User: An aspartate on a loop, beside helices rich in charged side chains, marks this site on a DinB family protein from Chitinophaga.

The target sequence: MLNKILPALFDIAIDALKEEIKLYETEAAIWKVAPGIANSGGNLCLHLCGNIRHFVGAVLGDTGYQRDRPYEFAAKDLPRSVLLEAIEDTRKTIATVIPTLSDELLVADFKDNPMNQPMTYGTFVTHLYGHFRYHTGQINYHRRLIK

The starting antibody Fv: VH: DVQLQESGPSLVKPSQTLSLTCSVTGDTGGSKVISWIRKFPGNRLEYMGFVKRGNRTNYNPSLKSRISITRDTSKNQYYLDLNSVTTEDTATYYCANYNFDYWGQGTLVTVSA VL: DIVLTQSPATLSVTPGNSVSLSCRASQSVKSQLHWYQQKSHESPRLLIKYASVLESGIPSRFSGSGSGTDFTLSINSVETEDFGMYFCQQVYTADQTFGGGTKLEIK

This is the structural model for those sequences.
Amino acid sequence: MLNKILPALFDIAIDALKEEIKLYETEAAIWKVAPGIANSGGNLCLHLCGNIRHFVGAVLGDTGYQRDRPYEFAAKDLPRSVLLEAIEDTRKTIATVIPTLSDELLVADFKDNPMNQPMTYGTFVTHLYGHFRYHTGQINYHRRLIK
Amino acid sequence: DVQLQESGPSLVKPSQTLSLTCSVTGDTGGSKVISWIRKFPGNRLEYMGFVKRGNRTNYNPSLKSRISITRDTSKNQYYLDLNSVTTEDTATYYCANYNFDYWGQGTLVTVSA
Amino acid sequence: DIVLTQSPATLSVTPGNSVSLSCRASQSVKSQLHWYQQKSHESPRLLIKYASVLESGIPSRFSGSGSGTDFTLSINSVETEDFGMYFCQQVYTADQTFGGGTKLEIK
Repeated sequence: MLNKILPALFDIAIDALKEEIKLYETEAAIWKVAPGIANSGGNLCLHLCGNIRHFVGAVLGDTGYQRDRPYEFAAKDLPRSVLLEAIEDTRKTIATVIPTLSDELLVADFKDNPMNQPMTYGTFVTHLYGHFRYHTGQINYHRRLIK
Repeated sequence: DVQLQESGPSLVKPSQTLSLTCSVTGDTGGSKVISWIRKFPGNRLEYMGFVKRGNRTNYNPSLKSRISITRDTSKNQYYLDLNSVTTEDTATYYCANYNFDYWGQGTLVTVSA
Repeated sequence: DIVLTQSPATLSVTPGNSVSLSCRASQSVKSQLHWYQQKSHESPRLLIKYASVLESGIPSRFSGSGSGTDFTLSINSVETEDFGMYFCQQVYTADQTFGGGTKLEIK
């Protein structure tokens, strides 16, 4: 069942992230930082896309995505269109992979999980959804407060 | 560059199994996902399905009872088996990578007595 | 299944003129729609990803627009090498589907 619920929830979450990136008044604002804020909205967006494309895509789906996590946080001043494309790549990854995860797999132990604690594949992909919404919330506040 | 090439018989008799191989060479970016697509006479394209790690598959529902897609990662080869073919299965068969930016040349398979 | 309806079925154009090709989905596919060109005896060639993103190596005279259910592929100043079949594909669902195609031919 989770293999049907999560794609639906992620699709809503992807729409929300895409809308946040579109709503920045300028492309420059996407990449600004301020005292006490280490990560721009652009870097958080790249991080979310890289996170999902790595774990759902490469690890669970064999997509071949090669994550560059340092780049997610070091990139600056990319065109907004680059972020929008990355968001759509992320949507495709979710739609291609998560529905193919059987109920049997989702309740199985994910022994090599990155959280270094006992968890199932189902718990792990649900955590990924929560992580996605968490950082989308940070992007919302970044957009509203940083000009 | 990634190269994909379909191979197999060009003629299959009705009720037999159509068996094709997709051979992949070059840097795939690490992807192990290959899709099969066919083009009927009259230019209609039909997505057939794919296989990924653990032999997990997604098949077009209209083919689900007859289709098997498997892989041999040591040979970087992907296999399509379509059982109980009829003349309606006459088509050009393609394999393509995950991003659909690389396609094989296609192989025409004719189903006739 | 999501049905993609392409129109017109055939489009005749004099080189140098501009054209637009339509793809209509039976339900929303958001922006998860790709466009392909296929010339005689060739495999499909990816032109446009996600409705509007030009694939690397594709001439800038090609562009895509639309979202939801209505999508357009535009070719500004058609060249002789552009004649052939054009297909749309939705990748919004795992049961991906293709449109019926538009044949672009010389007038």

How do they meet?

Reply: That aspartate, target Asp62, pairs with heavy Arg53 and Arg71, while the light chain lies against the charged helices. Numbering is sequential along each chain. All structures here are predictions, and binding effects come from scoring their interfaces, not from measurement.

User: What do heavy Ser31Thr and Asn99Ala do?

Reply: Computed binding goes down sharply. Originally, Ser31 in CDR-H1 hydrogen-bonds to the target Thr63 backbone, and Asn99 in CDR-H3 grazes target Lys92. The variant cannot be placed reliably, so neither substitution can be singled out.

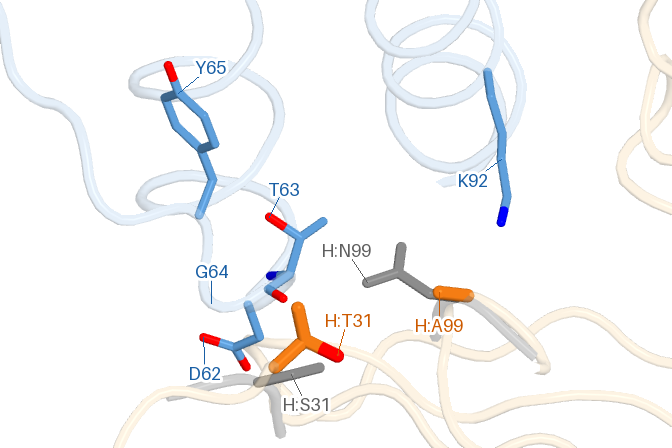
Heavy Ser31Thr and Asn99Ala overlaid on the earlier pose, with old side chains gray, new ones orange, and target residues, including Thr63 and Lys92, blue. The close-ups each come from a single predicted structure, whose polar contacts are dashed; only those that persist from model to model count as bonds in the text.

User: And heavy Phe50Leu and Arg53Ile with light Lys49His?

Reply: This variant is far inferior by the score, and its pose is uncertain. The original residues meet target Thr96, Asp62 and Glu85 respectively. Changing an aromatic contact and salt bridges on both chains may remove too much at once.

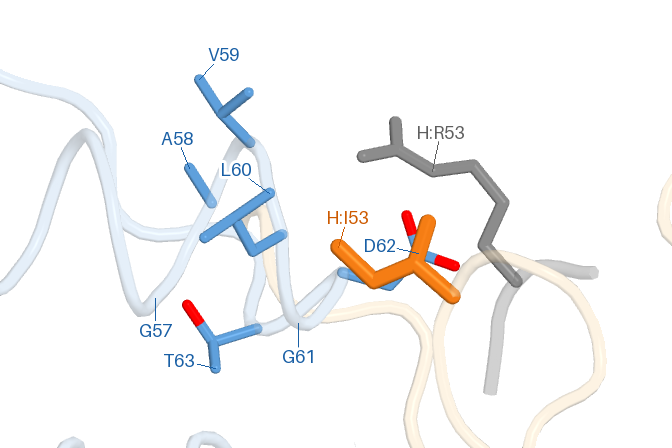
Heavy Arg53Ile overlaid on the earlier pose, near target Val59 and Asp62.

User: What about heavy Asn58Phe with light Lys30Arg?

Reply: Computed binding goes down. In CDR-L1, arginine keeps lysine's salt bridges to target Asp11 and Asp15. In CDR-H2, asparagine's faint contact with target Thr100 gives way to a ring without a steady partner. These contacts do not clearly explain the decline.

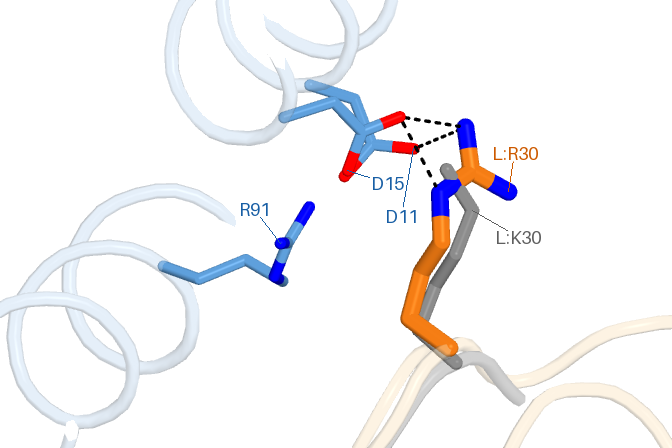
Light Lys30Arg beside target Asp11, Asp15 and Arg91.

User: And light Lys30Glu alone?

Reply: It is predicted to diminish binding greatly. No dependable pose emerges, but the likely cause is a negative charge facing target Asp11 and Asp15, turning attraction into repulsion. The starting design remains the running best.

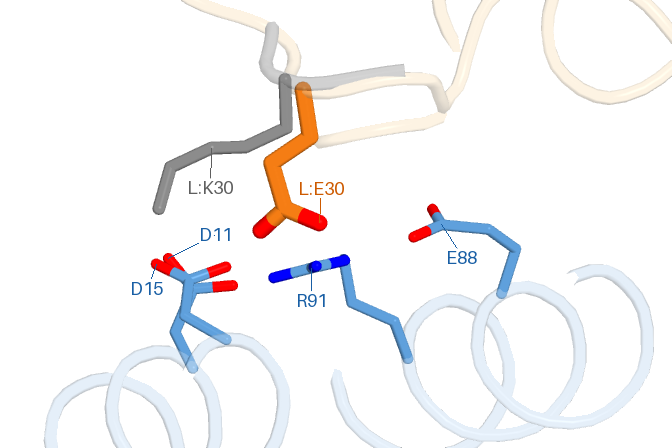
Light Lys30Glu overlaid on the earlier pose, near target Asp11, Asp15 and Arg91.

User: How do heavy Thr57Ser and light Gln32Met fare?

Reply: Computed binding goes up, making this the running best. Light Gln32 hydrogen-bonds to target Glu88; methionine instead lies against target Glu88, Arg91 and Lys92, whose carbon-rich stems plausibly suit a flexible nonpolar group. Heavy position 57 has no steady contact either way, though heavy Arg56 gains a hydrogen bond to target Ser102. Either substitution could contribute.

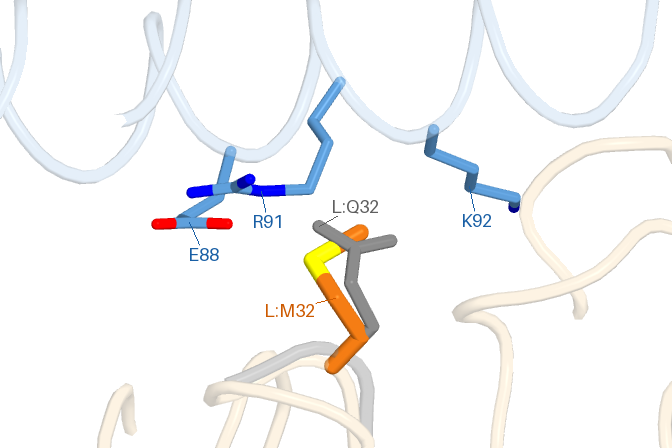
Light Gln32Met beside target Glu88, Arg91 and Lys92.

User: What follows from heavy Gly30Arg and Arg53Gly with light Val91Leu?

Reply: The variant is superior by the score, and all three carry forward. Heavy Gly53 gives up the salt bridge to target Asp62, while heavy Arg30 only skims that loop. In CDR-L3, the longer Leu91 rests against target Lys92, which valine hardly reaches. Heavy Tyr98 also settles against that lysine, and heavy Phe50 against target Thr100. Closer packing may outweigh the lost charge pair.

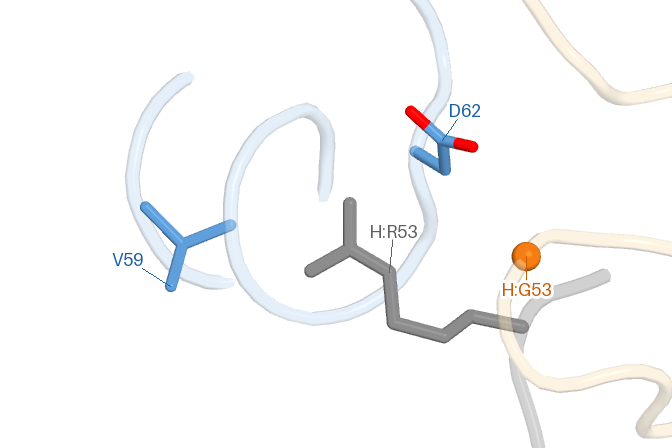
Heavy Arg53Gly near target Val59 and Asp62.

User: What does heavy Lys52Ala do?

Reply: It is predicted to boost binding and joins the running best. This CDR-H2 lysine hydrogen-bonds to the target Leu60 backbone and contacts Gly61 and Thr100; alanine merely brushes Gly61. However, heavy Arg30 now hydrogen-bonds to target Gln66, and heavy Val33 meets target Thr63. Removing a long, charged side chain may let CDR-H1 settle better.

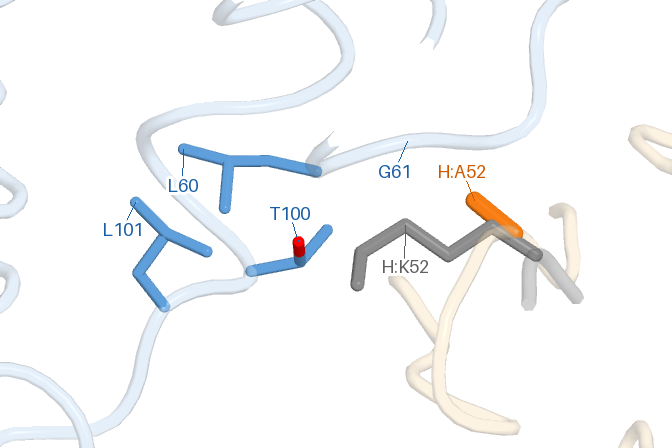
Heavy Lys52Ala near target Leu60, Gly61 and Thr100.

User: And heavy Arg30Asn, Gly54Ala and Arg56Phe?

Reply: Computed binding goes down steeply. Heavy Asn30 loses the hold on target Gln66. Heavy Phe56 still meets target Thr100 and Leu105, but its ring cannot donate arginine's hydrogen bond to the Leu60 backbone. Heavy Ala54 finds no steady partner, and light Val53 leaves target Glu85. The lost hydrogen bonds are plausible causes, though neither is isolated.

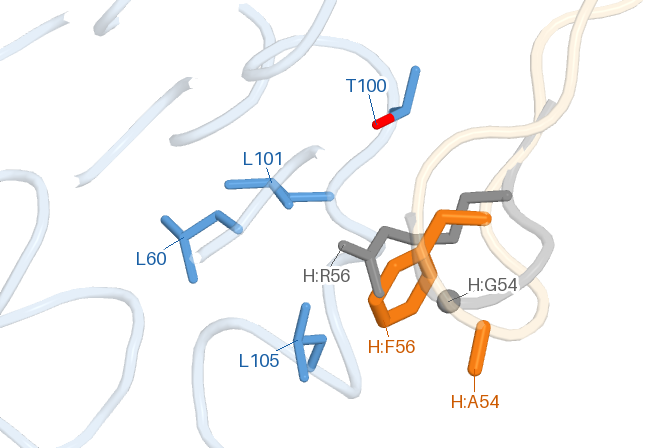
Heavy Arg56Phe and Gly54Ala with target Leu60, Thr100, Leu101 and Leu105.

User: What about heavy Gly54Glu with light Tyr50Lys?

Reply: The pair is inferior to the running best by the score. Heavy position 54 stays marginal to target Asp62. In CDR-L2, lysine replaces tyrosine's hydrogen bond to target Asp89 with salt bridges to Glu85 and Asp89, but loses Glu88. Light Lys30, Ser31 and Lys49 also lose their bonds to target Asp11, Lys18 and Glu85 respectively, so the new charge pairs may come at the expense of existing ones.

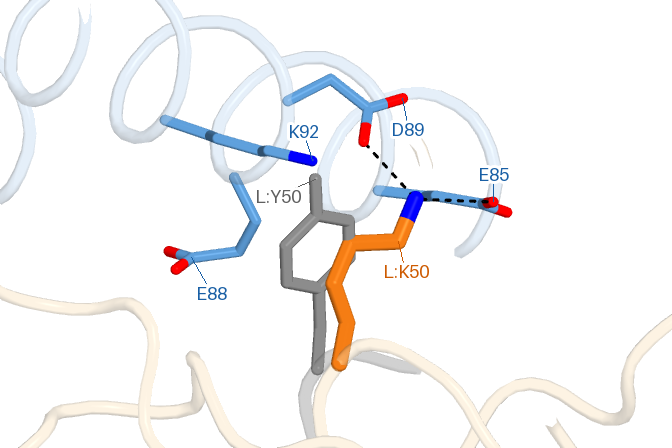
Light Tyr50Lys beside target Glu85, Glu88 and Asp89.

User: How does heavy Ala52Ile compare?

Reply: Computed binding is about level, so alanine stays. Isoleucine fits against target Gly61, Val97 and Thr100, while heavy Arg56 gains a hydrogen bond to target Thr100 and loses Leu105. Bulk appears tolerated, suggesting that lysine's drawback here is its charge or reach.

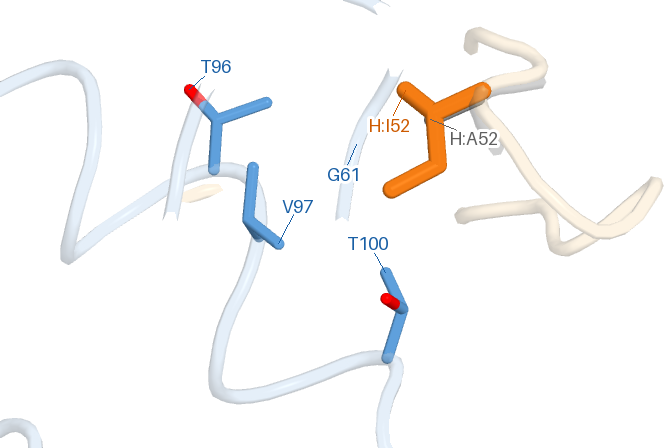
Heavy Ala52Ile beside target Gly61, Val97 and Thr100.

User: And heavy Asn99Tyr with Phe100Asn?

Reply: The score hardly moves, and neither is kept. Heavy Tyr99 adds a hydrogen bond to the target Thr63 backbone, and heavy position 100 still only grazes target Lys92. Heavy Arg30 loses target Gln66, perhaps cancelling the gain.

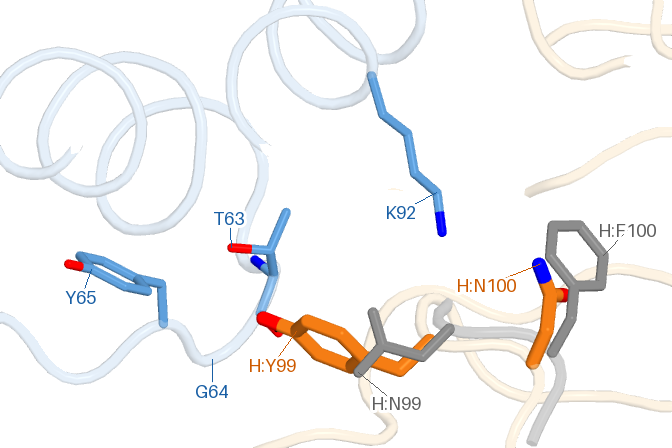
Heavy Asn99Tyr and Phe100Asn near target Thr63 and Lys92.

User: What happens with heavy Ser57Thr and Tyr98Phe?

Reply: Predicted binding is essentially unchanged, and the running best stands. Phenylalanine loses the hydrogen bond to target Thr93 but retains contact with Thr63, Lys92 and Thr96, suggesting that the hydroxyl is dispensable. Either residue at heavy position 57 just brushes target Thr100.

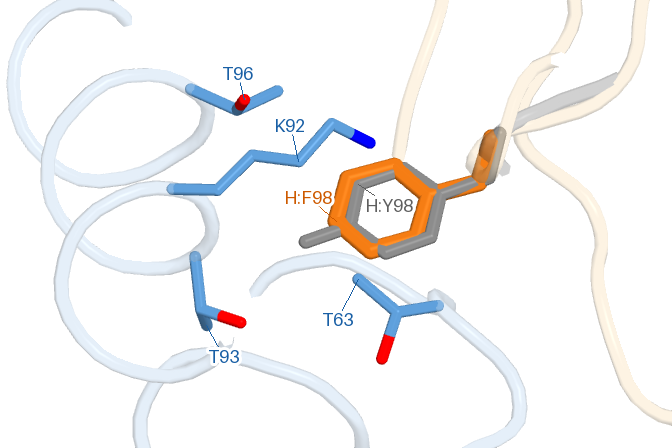
Heavy Tyr98Phe among target Thr63, Lys92, Thr93 and Thr96.

User: How about heavy Tyr98His and Phe100Lys with light Ser31Pro?

Reply: Together they are predicted to diminish binding severely, leaving no trustworthy pose. Histidine offers a smaller, more polar ring, lysine brings positive charge near target Lys92, and proline cannot make serine's hydrogen bond to target Lys18. Any of these could be responsible.

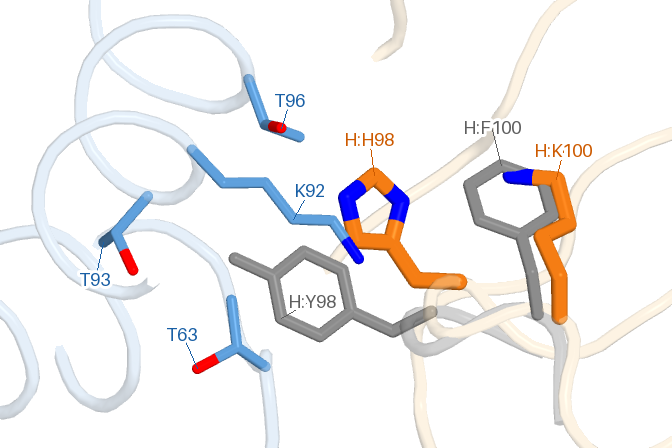
Heavy Tyr98His and Phe100Lys overlaid on the earlier pose, near target Thr63, Lys92 and Thr96.

User: And heavy Phe100Val with light Tyr50Leu?

Reply: Computed binding goes down. Leucine keeps contact with target Glu88 but loses Glu85 and the hydrogen bond to Asp89, while valine gives up a faint touch on target Lys92. Losing tyrosine's broad, polar-tipped ring seems the likelier cause, though the substitutions are not separated.

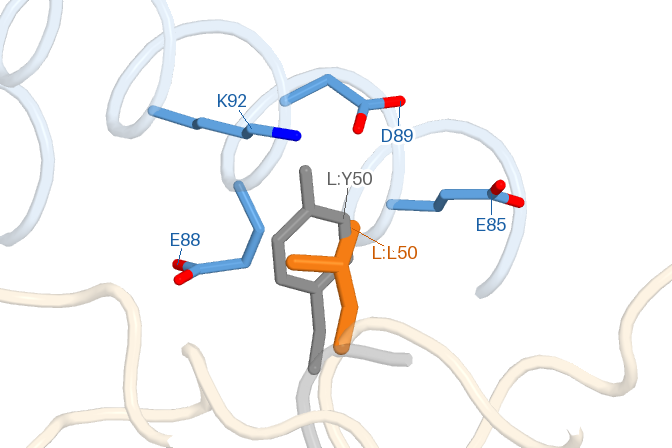
Light Tyr50Leu near target Glu85, Glu88 and Asp89.

User: Which design is best overall?

Reply: The one carrying heavy Gly30Arg, Lys52Ala, Arg53Gly and Thr57Ser with light Gln32Met and Val91Leu. By the score, it is far superior to the start.

Its sequence: VH: DVQLQESGPSLVKPSQTLSLTCSVTGDTGRSKVISWIRKFPGNRLEYMGFVAGGNRSNYNPSLKSRISITRDTSKNQYYLDLNSVTTEDTATYYCANYNFDYWGQGTLVTVSA VL: DIVLTQSPATLSVTPGNSVSLSCRASQSVKSMLHWYQQKSHESPRLLIKYASVLESGIPSRFSGSGSGTDFTLSINSVETEDFGMYFCQQLYTADQTFGGGTKLEIK

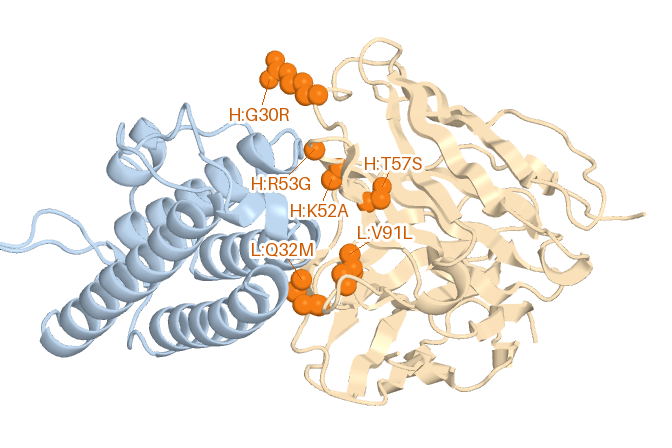
The whole final complex, with the target pale blue, the binder pale orange and side chains that differ from the start as orange spheres.

User: What does this target want from a binder?

Reply: On the light chain, the predictions favor Lys30 facing target Asp11 and Asp15, Tyr50 across target Glu85, Glu88 and Asp89, and nonpolar Met32 and Leu91 against target Lys92.

On the heavy chain, they favor tyrosine or phenylalanine at 98, between target Thr63, Lys92 and Thr96, and alanine or isoleucine at 52. Heavy Arg30, Ser31 and Arg56 supply hydrogen bonds to target Gln66, Thr63 and Leu60 respectively, while heavy Arg71 pairs with target Asp62.

The clearest things to avoid are glutamate at light 30 and lysine at heavy 52. Replacing light Tyr50, or heavy Arg30 and Arg56 together, also looks unfavorable, though that rests on combined substitutions. Extra contacts bring no predicted gain in several variants that lose established ones.